Scientist: The target is a PqqD family protein from Lactobacillales: MFELLLDTEFLTFSDQAVLVKEGYIFEINETGEEIIRMIIKGNDIDDIKLYLFEKFNVVDKHELDNDVDNFVEFLLKNELARRVL

The starting antibody Fv, with heavy chain (HC) and light chain (LC) each numbered sequentially, is: VH: DVQLQESGPSLVKPSQTLSLTCSVTGDTRNSPQWSWIRKFPGNRLEYMGYVFKGFFTFYNPSLKSRISITRDTSKNQYYLDLNSVTTEDTATYYCANDRDRYWGQGTLVTVSA VL: DIVLTQSPATLSVTPGNSVSLSCRASQSVSNYLHWYQQKSHESPRLLIKYASTRMSGIPSRFRGRGRGTRFRLSINSVETEDFGMYFCQQDKSALPTFGGGTKLEIK

In silico complex, binder last:
């Protein structure tokens, strides 16, 4: 389980979502936005992987799972998110 | 292994847009991060920005108003656009992958009237 | 931005002798400090990741140490193939930054 840190801001504009941490801005693409919204709702990583696999008609499940793992690792490393429970 | 090759013009006029392509060969399935880095005359290296697969893009704040980094997965290519260049943008431009383990050979871009 | 200061700017050494290169960060980068070598007309080559982990194929004479704000790259018994530029790089912050480099040259 993961959650965004309190000082991580998730902001949306007409055609761009961003995460903001300590003045750094990360421009979030459509798939990344889906992951962030699912983290905010309290979904675990397996729920996220299954959702994305079905939504985007993914051909290579292993590559998708690895990409999600790498994205979450990036969020943790940059202190955009933390592990809980 | 992964191999990267930069391509694009070697000479750009001030105020124009510098556009470069990074062409990638090899297995990229475990390569989430794709970066552009430049080296100025005098050996100063500057990290320009990166894309993290189809999830997000990060830009160096000093370049944010001028830079765009994009991806074409069907061609296995990554692009750098740098708008409104000046002579201070003269540098060797590198693309890099796998947390900067694999670098292209670099391409020198000169900005001159 | 996190500033990395490398010293010395140039280091002259006779092959067979050992050297130590310094990298100092303006704030803690934990162990998120990496070392690159760049020889003339080549692209940078990652030598050491996470302060002390040698990349595959890097000779054991290269050793990295440090944590926080002070880091060193040691080269025991320098060989002629070792001459060139050495850069430290941090990626603790979202914006990675590089040091100014140390030129290792033959004395």
């Amino acid at each position: 389980m993961f959650e965004l840190l309190l000082d991580t801001e998730f902001l949306t504009f007409s055609d761009q979502a961003v995460l903001v941490k300590e003045g750094y801005i990360f421009e979030i693409n459509e798939t990344g936005e889906e992951i962030i919204r699912m983290i905010i709702k309290g979904n675990d990583i397996d729920d996220i992987k299954l959702y994305l696999f079905e939504k985007f008609n993914v051909v290579d499940k292993h590559e998708l799972d690895n990409d999600v793992d790498n994205f979450v690792e990036f969020l943790l490393k940059n202190e955009l998110a933390r592990r809980v429970l | 292994d992964v191999q990267l090759q930069e391509s694009g013009p070697s000479l750009v006029k001030p105020s124009q847009t510098l556009s470069l392509t990074c062409s990638v060969t090899g297995d990229t399935r475990n390569s989430p991060q794709w970066s552009w880095i430049r080296k100025f005359p005098g050996n100063r290296l500057e990290y320009m920005g990166y894309v993290f697969k189809g999830f997000f893009t990060f830009y160096n704040p000093s370049l944010k108003s001028r830079i765009s980094i994009t991806r074409d997965t069907s061609k296995n290519q990554y692009y750098l656009d740098l708008n409104s260049v000046t002579t201070e943008d003269t540098a060797t431009y590198y693309c890099a992958n796998d947390r900067d383990r694999y670098w292209g050979q670099g391409t020198l871009v000169t900005v001159s009237a | 931005d996190i500033v990395l200061t490398q010293s010395p700017a140039t280091l002259s050494v006779t092959p067979g002798n050992s050297v130590s290169l310094s990298c100092r960060a303006s704030q803690s980068v934990s162990n998120y400090l990496h070392w690159y070598q760049q020889k003339s007309h080549e692209s940078p080559r990652l030598l050491i990741k996470y302060a002390s982990t040698r990349m595959s194929g890097i000779p054991s004479r290269f050793r990295g140490r440090g944590r926080g704000t002070r880091f060193r790259l040691s080269i025991n018994s320098v060989e002629t193939e070792d001459f060139g530029m050495y850069f430290c790089q941090q990626d603790k912050s979202a914006l990675p930054t590089f040091g100014g480099g140390t030129k290792l040259e033959i004395k």

Colleague: All structures and binding outcomes here are computational predictions, and none has been measured.

Scientist: Does LC A94P, in CDR-L3, gain or lose affinity compared with the starting design?

Colleague: It gains predicted affinity and becomes the current lead. Alanine rests against target Y24 and F26, and proline keeps both partners. Its ring offers more nonpolar surface and restricts the backbone, so it may fit these aromatics better or steady the loop.

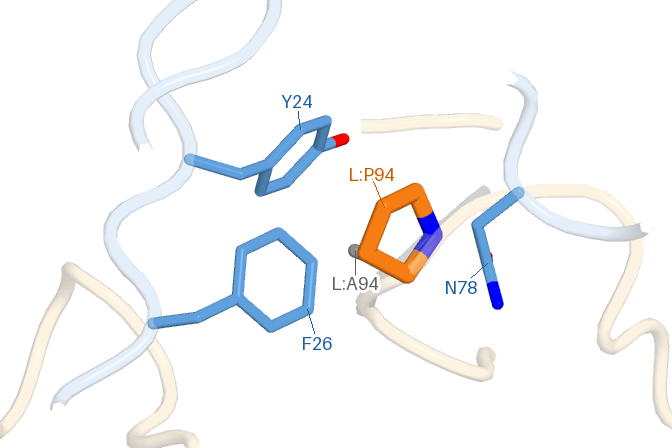
LC A94P is shown near target Y24, F26 and N78, with the old side chain gray, the new one orange and target residues blue. In every panel, a dashed line is a polar contact in that particular model; the discussion ignores those that don't recur across predictions.

Scientist: How does LC Y32D, in CDR-L1, affect the thermodynamic favourability of binding?

Colleague: It drops sharply in the prediction. Tyrosine lies against target K77, whereas aspartate forms a salt bridge with it. An exposed charge pair competes with water, and probably cannot replace a broad ring covering the lysine's hydrocarbon stem.

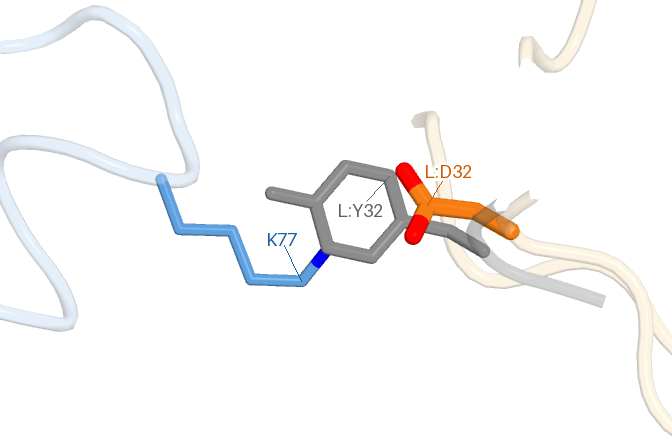
LC Y32D is shown with target K77.

Scientist: What's the effect of HC F58Y, in CDR-H2?

Colleague: Negative, and strongly so in the model. Phenylalanine contacts target Y24 and F26, and tyrosine reaches I25 as well. That extra contact doesn't explain the loss, though the hydroxyl may be crowded or partly buried without a hydrogen-bond partner.

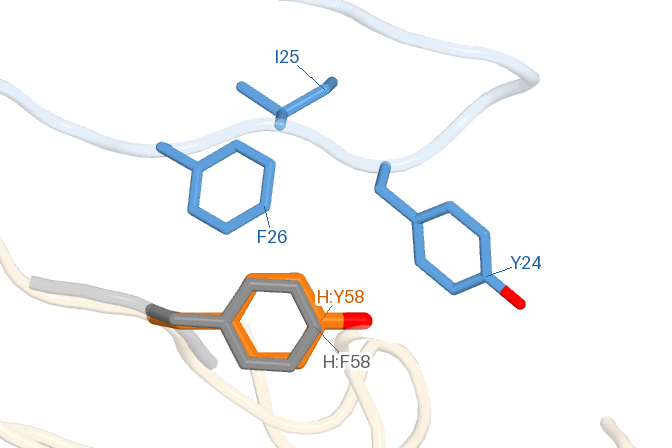
HC F58Y is shown with target Y24, I25 and F26.

Scientist: Does HC F52S, in the same loop, gain or lose affinity against the current lead?

Colleague: It is predicted to lose affinity. The ring sits against target N70, F71 and F74 on a helix, while serine makes no lasting contact. HC F56 also loses target F26. HC K53 settles against target E63 and HC R99 gains a salt bridge to target E73, but these apparently cannot make up for the disrupted aromatic cluster.

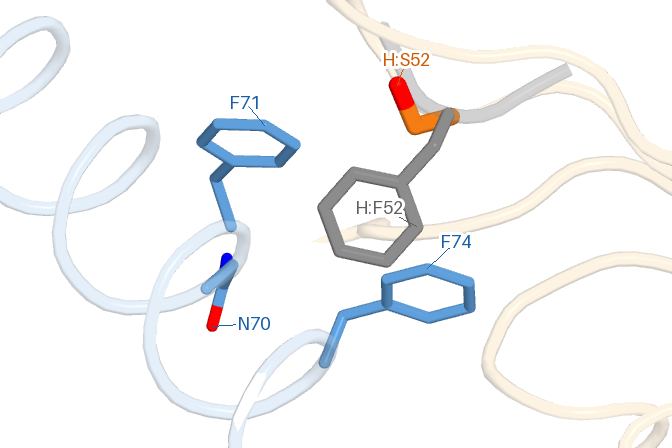
HC F52S is shown with target N70, F71 and F74.

Scientist: What happens to the favourability of binding with HC Y59R, at the end of CDR-H2?

Colleague: The computed favourability goes down. Tyrosine leans on target E27, and arginine makes a salt bridge with it instead. As at LC position 32, a ring seems more useful than an opposite charge, perhaps because a flexible, well-hydrated side chain is costly to hold in place.

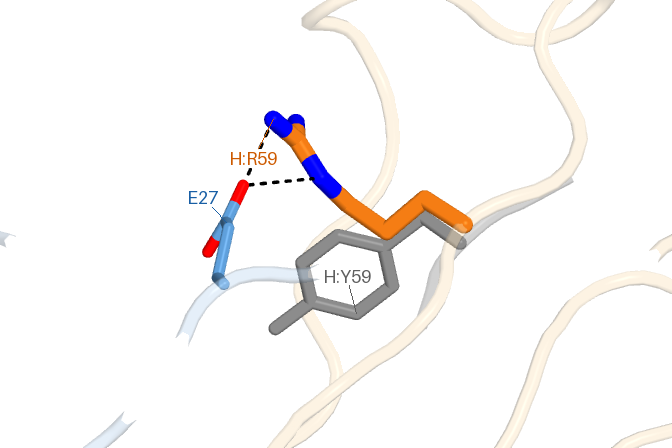
HC Y59R is shown with target E27.

Scientist: What's the verdict on LC P94G?

Colleague: Negative, by a wide predicted margin. Proline's contacts with target Y24 and F26 disappear, and glycine makes a backbone hydrogen bond to target N78. Elsewhere, LC D1 hydrogen-bonds to target Y24 and LC D91 forms a salt bridge with target K77. Proline ahead of alanine, with glycine well behind proline, suggests that nonpolar surface and stiffness matter more here than those polar gains.

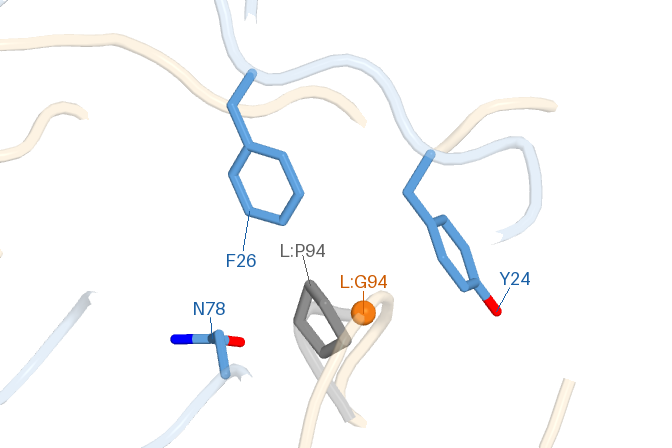
LC P94G is shown with target Y24, F26 and N78.

Scientist: Is affinity gained or lost with HC F52I, HC Y59F and, in CDR-L3, LC L95F together?

Colleague: The prediction is a large loss, with no reliable binding arrangement. In the current lead, HC F52 meets target N70, F71 and F74, HC Y59 meets E27, and LC L95 meets Y24. All the replacements are hydrophobic, so shape may matter as well as greasiness, but I can't describe their contacts or blame any one substitution.

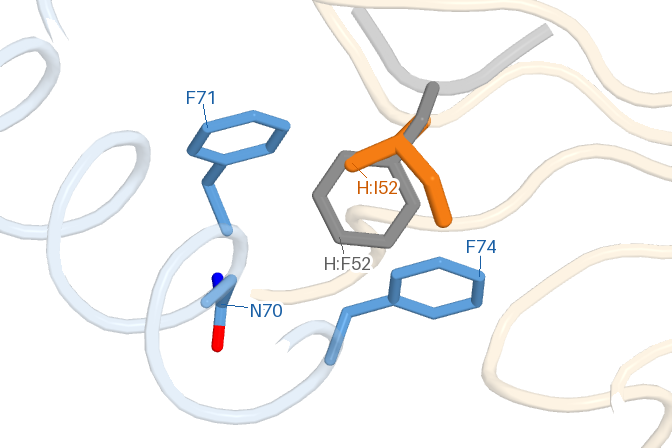
HC F52I is shown with target N70, F71 and F74.

Scientist: How does the favourability of binding respond to LC S93T, also in CDR-L3?

Colleague: It is essentially unaffected in the model, so the current lead stays. Serine and threonine both only graze target Y24 and N78. The added methyl group probably has little to bury or bump into.

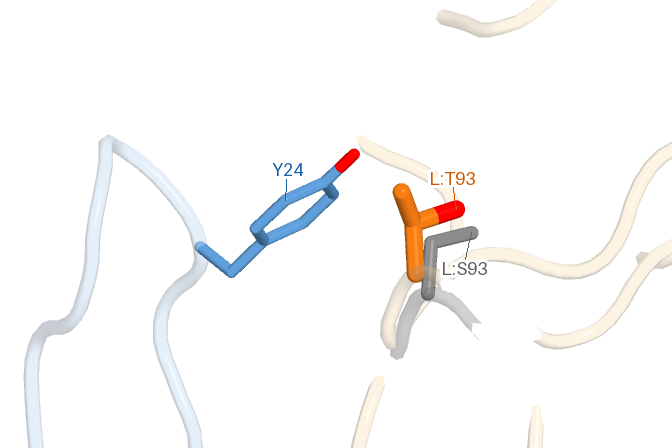
LC S93T is shown with target Y24.

Scientist: And the effect of HC G54D, in CDR-H2?

Colleague: Positive, as predicted, and it joins LC P94 in the current lead. Aspartate, like glycine, only brushes target N29, T31 and G32. Elsewhere, a salt bridge forms between HC K64 and target E27, while one between LC K92 and target E79 is lost. The local contacts don't explain the gain, which might come from the loop's preferred shape.

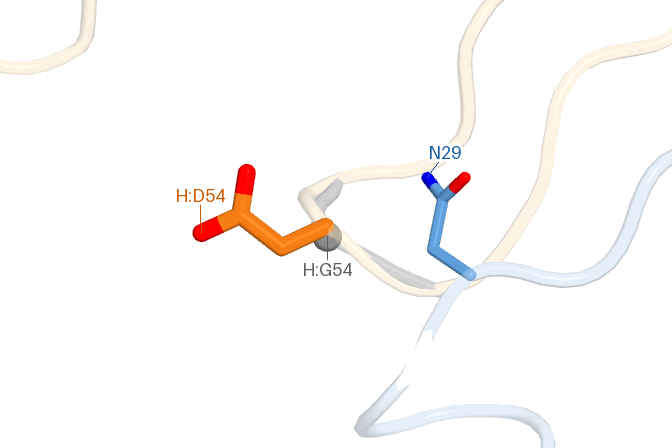
HC G54D is shown with target N29.

Scientist: Does combining HC P32V in CDR-H1 with HC D98T and R101D in CDR-H3 gain or lose affinity?

Colleague: It gains computed affinity, and all three carry forward into the current lead. Valine lies against target N70, as proline does. Positions 98 and 101 have no persistent target contact before or after, and the bridge from HC K64 to target E27 disappears. An indirect effect on the loops is plausible, but no single substitution can take the credit.

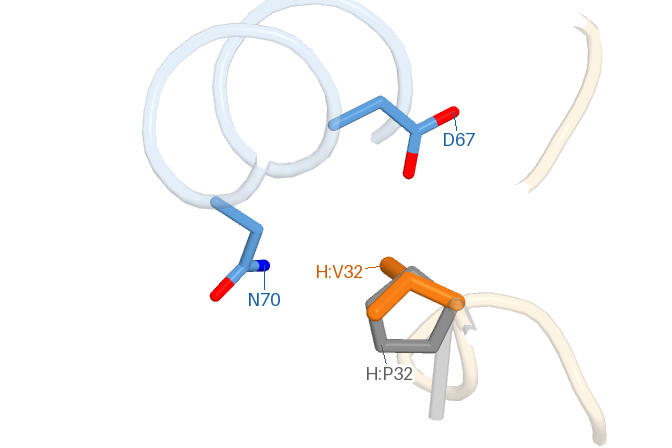
HC P32V is shown with target D67 and N70.

Scientist: How is the favourability of binding affected by HC F55L and Y59E in CDR-H2, plus HC R99H in CDR-H3?

Colleague: It is predicted to fall steeply. Leucine keeps F55's backbone hydrogen bond to target N29 and its contacts with T31, G32 and F71, but loses I35 and D67. Glutamate replaces the ring beside target E27 with a like charge, and histidine gives up R99's hydrogen bond to target N70. LC K92 regains its bridge to target E79. Poorer filling, repulsion and the missing bond could each contribute.

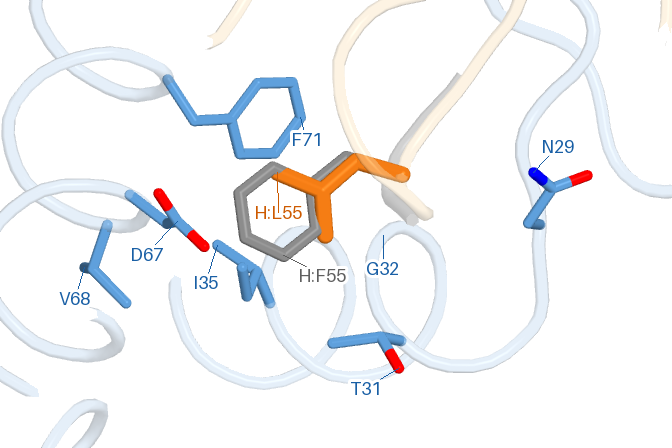
HC F55L is shown with target N29, T31, G32, I35, D67, V68 and F71.

Scientist: What does HC Y50F, in CDR-H2, do to binding?

Colleague: Negative, according to the prediction. Either ring rests against target F74. HC V32 picks up target D67 and LC L95 sits closer against target Y24, while LC P94 loses its contact with target N78. These shifts give no clear explanation. The hydroxyl may help position nearby binder residues.

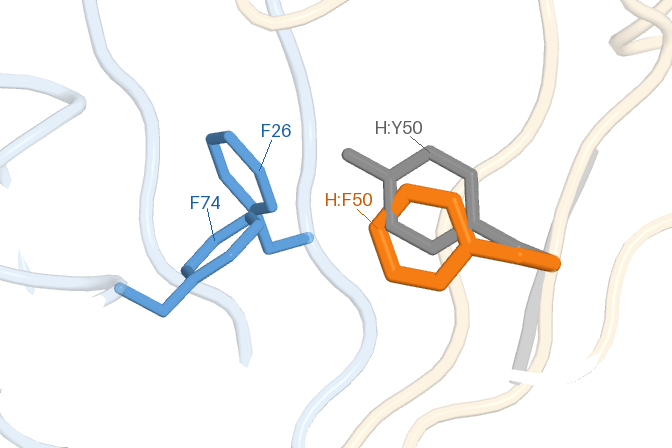
HC Y50F is shown with target F26 and F74.

Scientist: Does HC F58L with LC S93F and L95I gain or lose affinity?

Colleague: Neither; predicted affinity is about conserved, and the current lead stays. Leucine at HC 58 keeps target F26 but loses Y24, while isoleucine at LC 95 firms up a marginal contact with Y24. Phenylalanine at LC 93 still only skims target Y24 and N78. The changes around Y24 may offset each other.

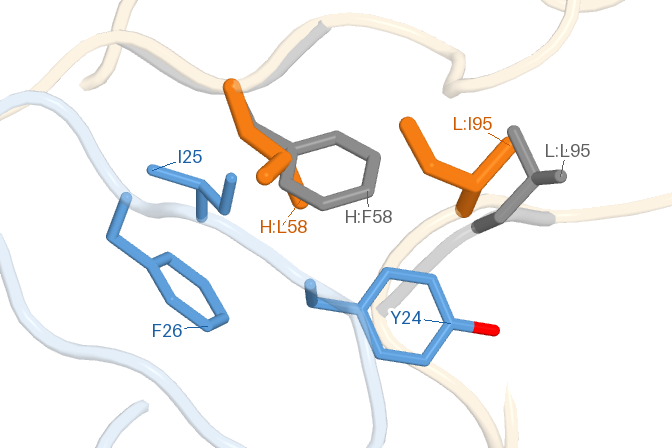
HC F58L and LC L95I are shown with target Y24, I25 and F26.

Scientist: What happens to favourability when HC F58L comes with HC N30D in CDR-H1 and LC K92R in CDR-L3?

Colleague: The modelled favourability hardly moves, so these aren't kept. Here leucine contacts both target Y24 and F26, and HC 30 remains at the fringe of target N66. LC K92 only grazes target K77, N78 and E79, whereas arginine hydrogen-bonds to the K77 backbone and forms a salt bridge with E79. LC D91 also gains a bridge to K77, yet there is no net benefit. Leucine thus seems tolerable at HC 58, though it never appears alone.

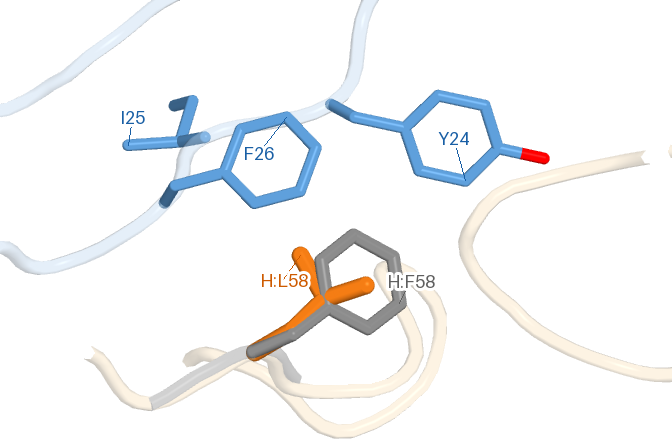
HC F58L is shown with target Y24, I25 and F26.

Scientist: What's the effect of HC F55D?

Colleague: Negative, severely so in the prediction, and the variant finds no trustworthy docked position. Phenylalanine nestles among target T31, G32, I35, D67 and F71, with its backbone bonded to N29. Aspartate there would presumably leave a cavity and bury a negative charge close to D67.

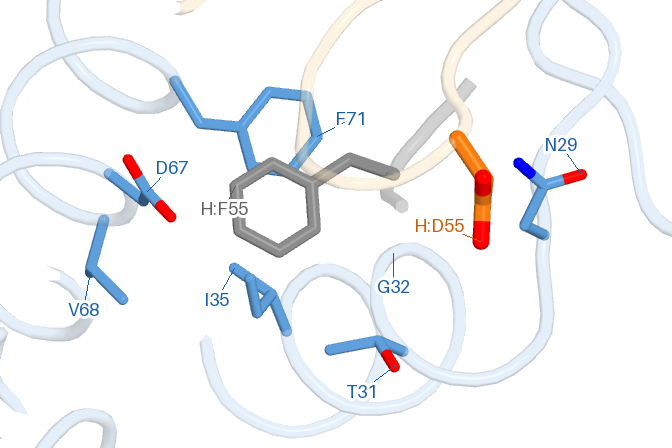
HC F55D is laid onto the earlier design's pose, with target N29, T31, G32, I35, D67, V68 and F71.

Scientist: Which design is best overall?

Colleague: The one with LC A94P and HC P32V, G54D, D98T and R101D. Its predicted binding is far better than the starting design's, and its interface is modelled with confidence. Its sequence is: VH: DVQLQESGPSLVKPSQTLSLTCSVTGDTRNSVQWSWIRKFPGNRLEYMGYVFKDFFTFYNPSLKSRISITRDTSKNQYYLDLNSVTTEDTATYYCANTRDDYWGQGTLVTVSA VL: DIVLTQSPATLSVTPGNSVSLSCRASQSVSNYLHWYQQKSHESPRLLIKYASTRMSGIPSRFRGRGRGTRFRLSINSVETEDFGMYFCQQDKSPLPTFGGGTKLEIK

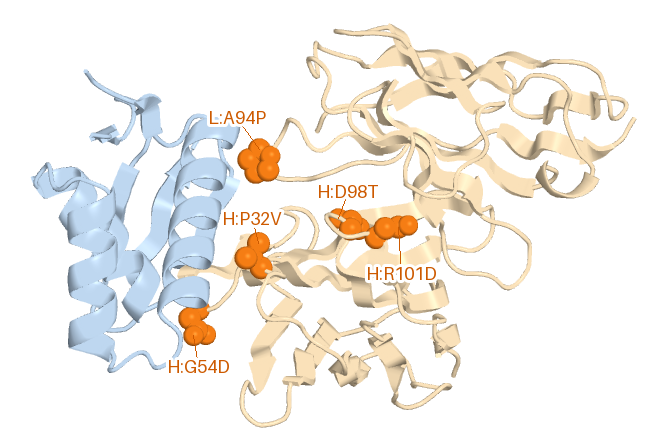
The final complex shows the target in pale blue, the binder in pale orange and side chains that differ from the start as orange spheres.

Scientist: What does this target want from a binder?

Colleague: The predictions favour an aromatic CDR-H2. HC F55 fills the site between target I35 and F71, HC F52 covers N70, F71 and F74, and HC Y50, preferably with its hydroxyl, meets F74. HC F56, never substituted, spans target F26, I28, F71 and F74. Target Y24 and F26 suit nonpolar partners: proline at LC 94, and phenylalanine or possibly leucine at HC 58. Tyrosines are favoured at LC 32, against target K77, and HC 59, against target E27.

Around that core, the model retains backbone hydrogen bonds from HC F55 and T57 to target N29 and E27, salt bridges from HC K53 to target E63 and D67, and hydrogen bonds from HC R99 to target N70 and LC D91 to target K77. It also favours aspartate at HC 54 and, as a group, HC V32, T98 and D101, while LC 93 looks permissive.

The predictions argue against trading interface rings for salt bridges, putting small polar residues at HC 52 or 55, adding a hydroxyl at HC 58, or placing glycine at LC 94.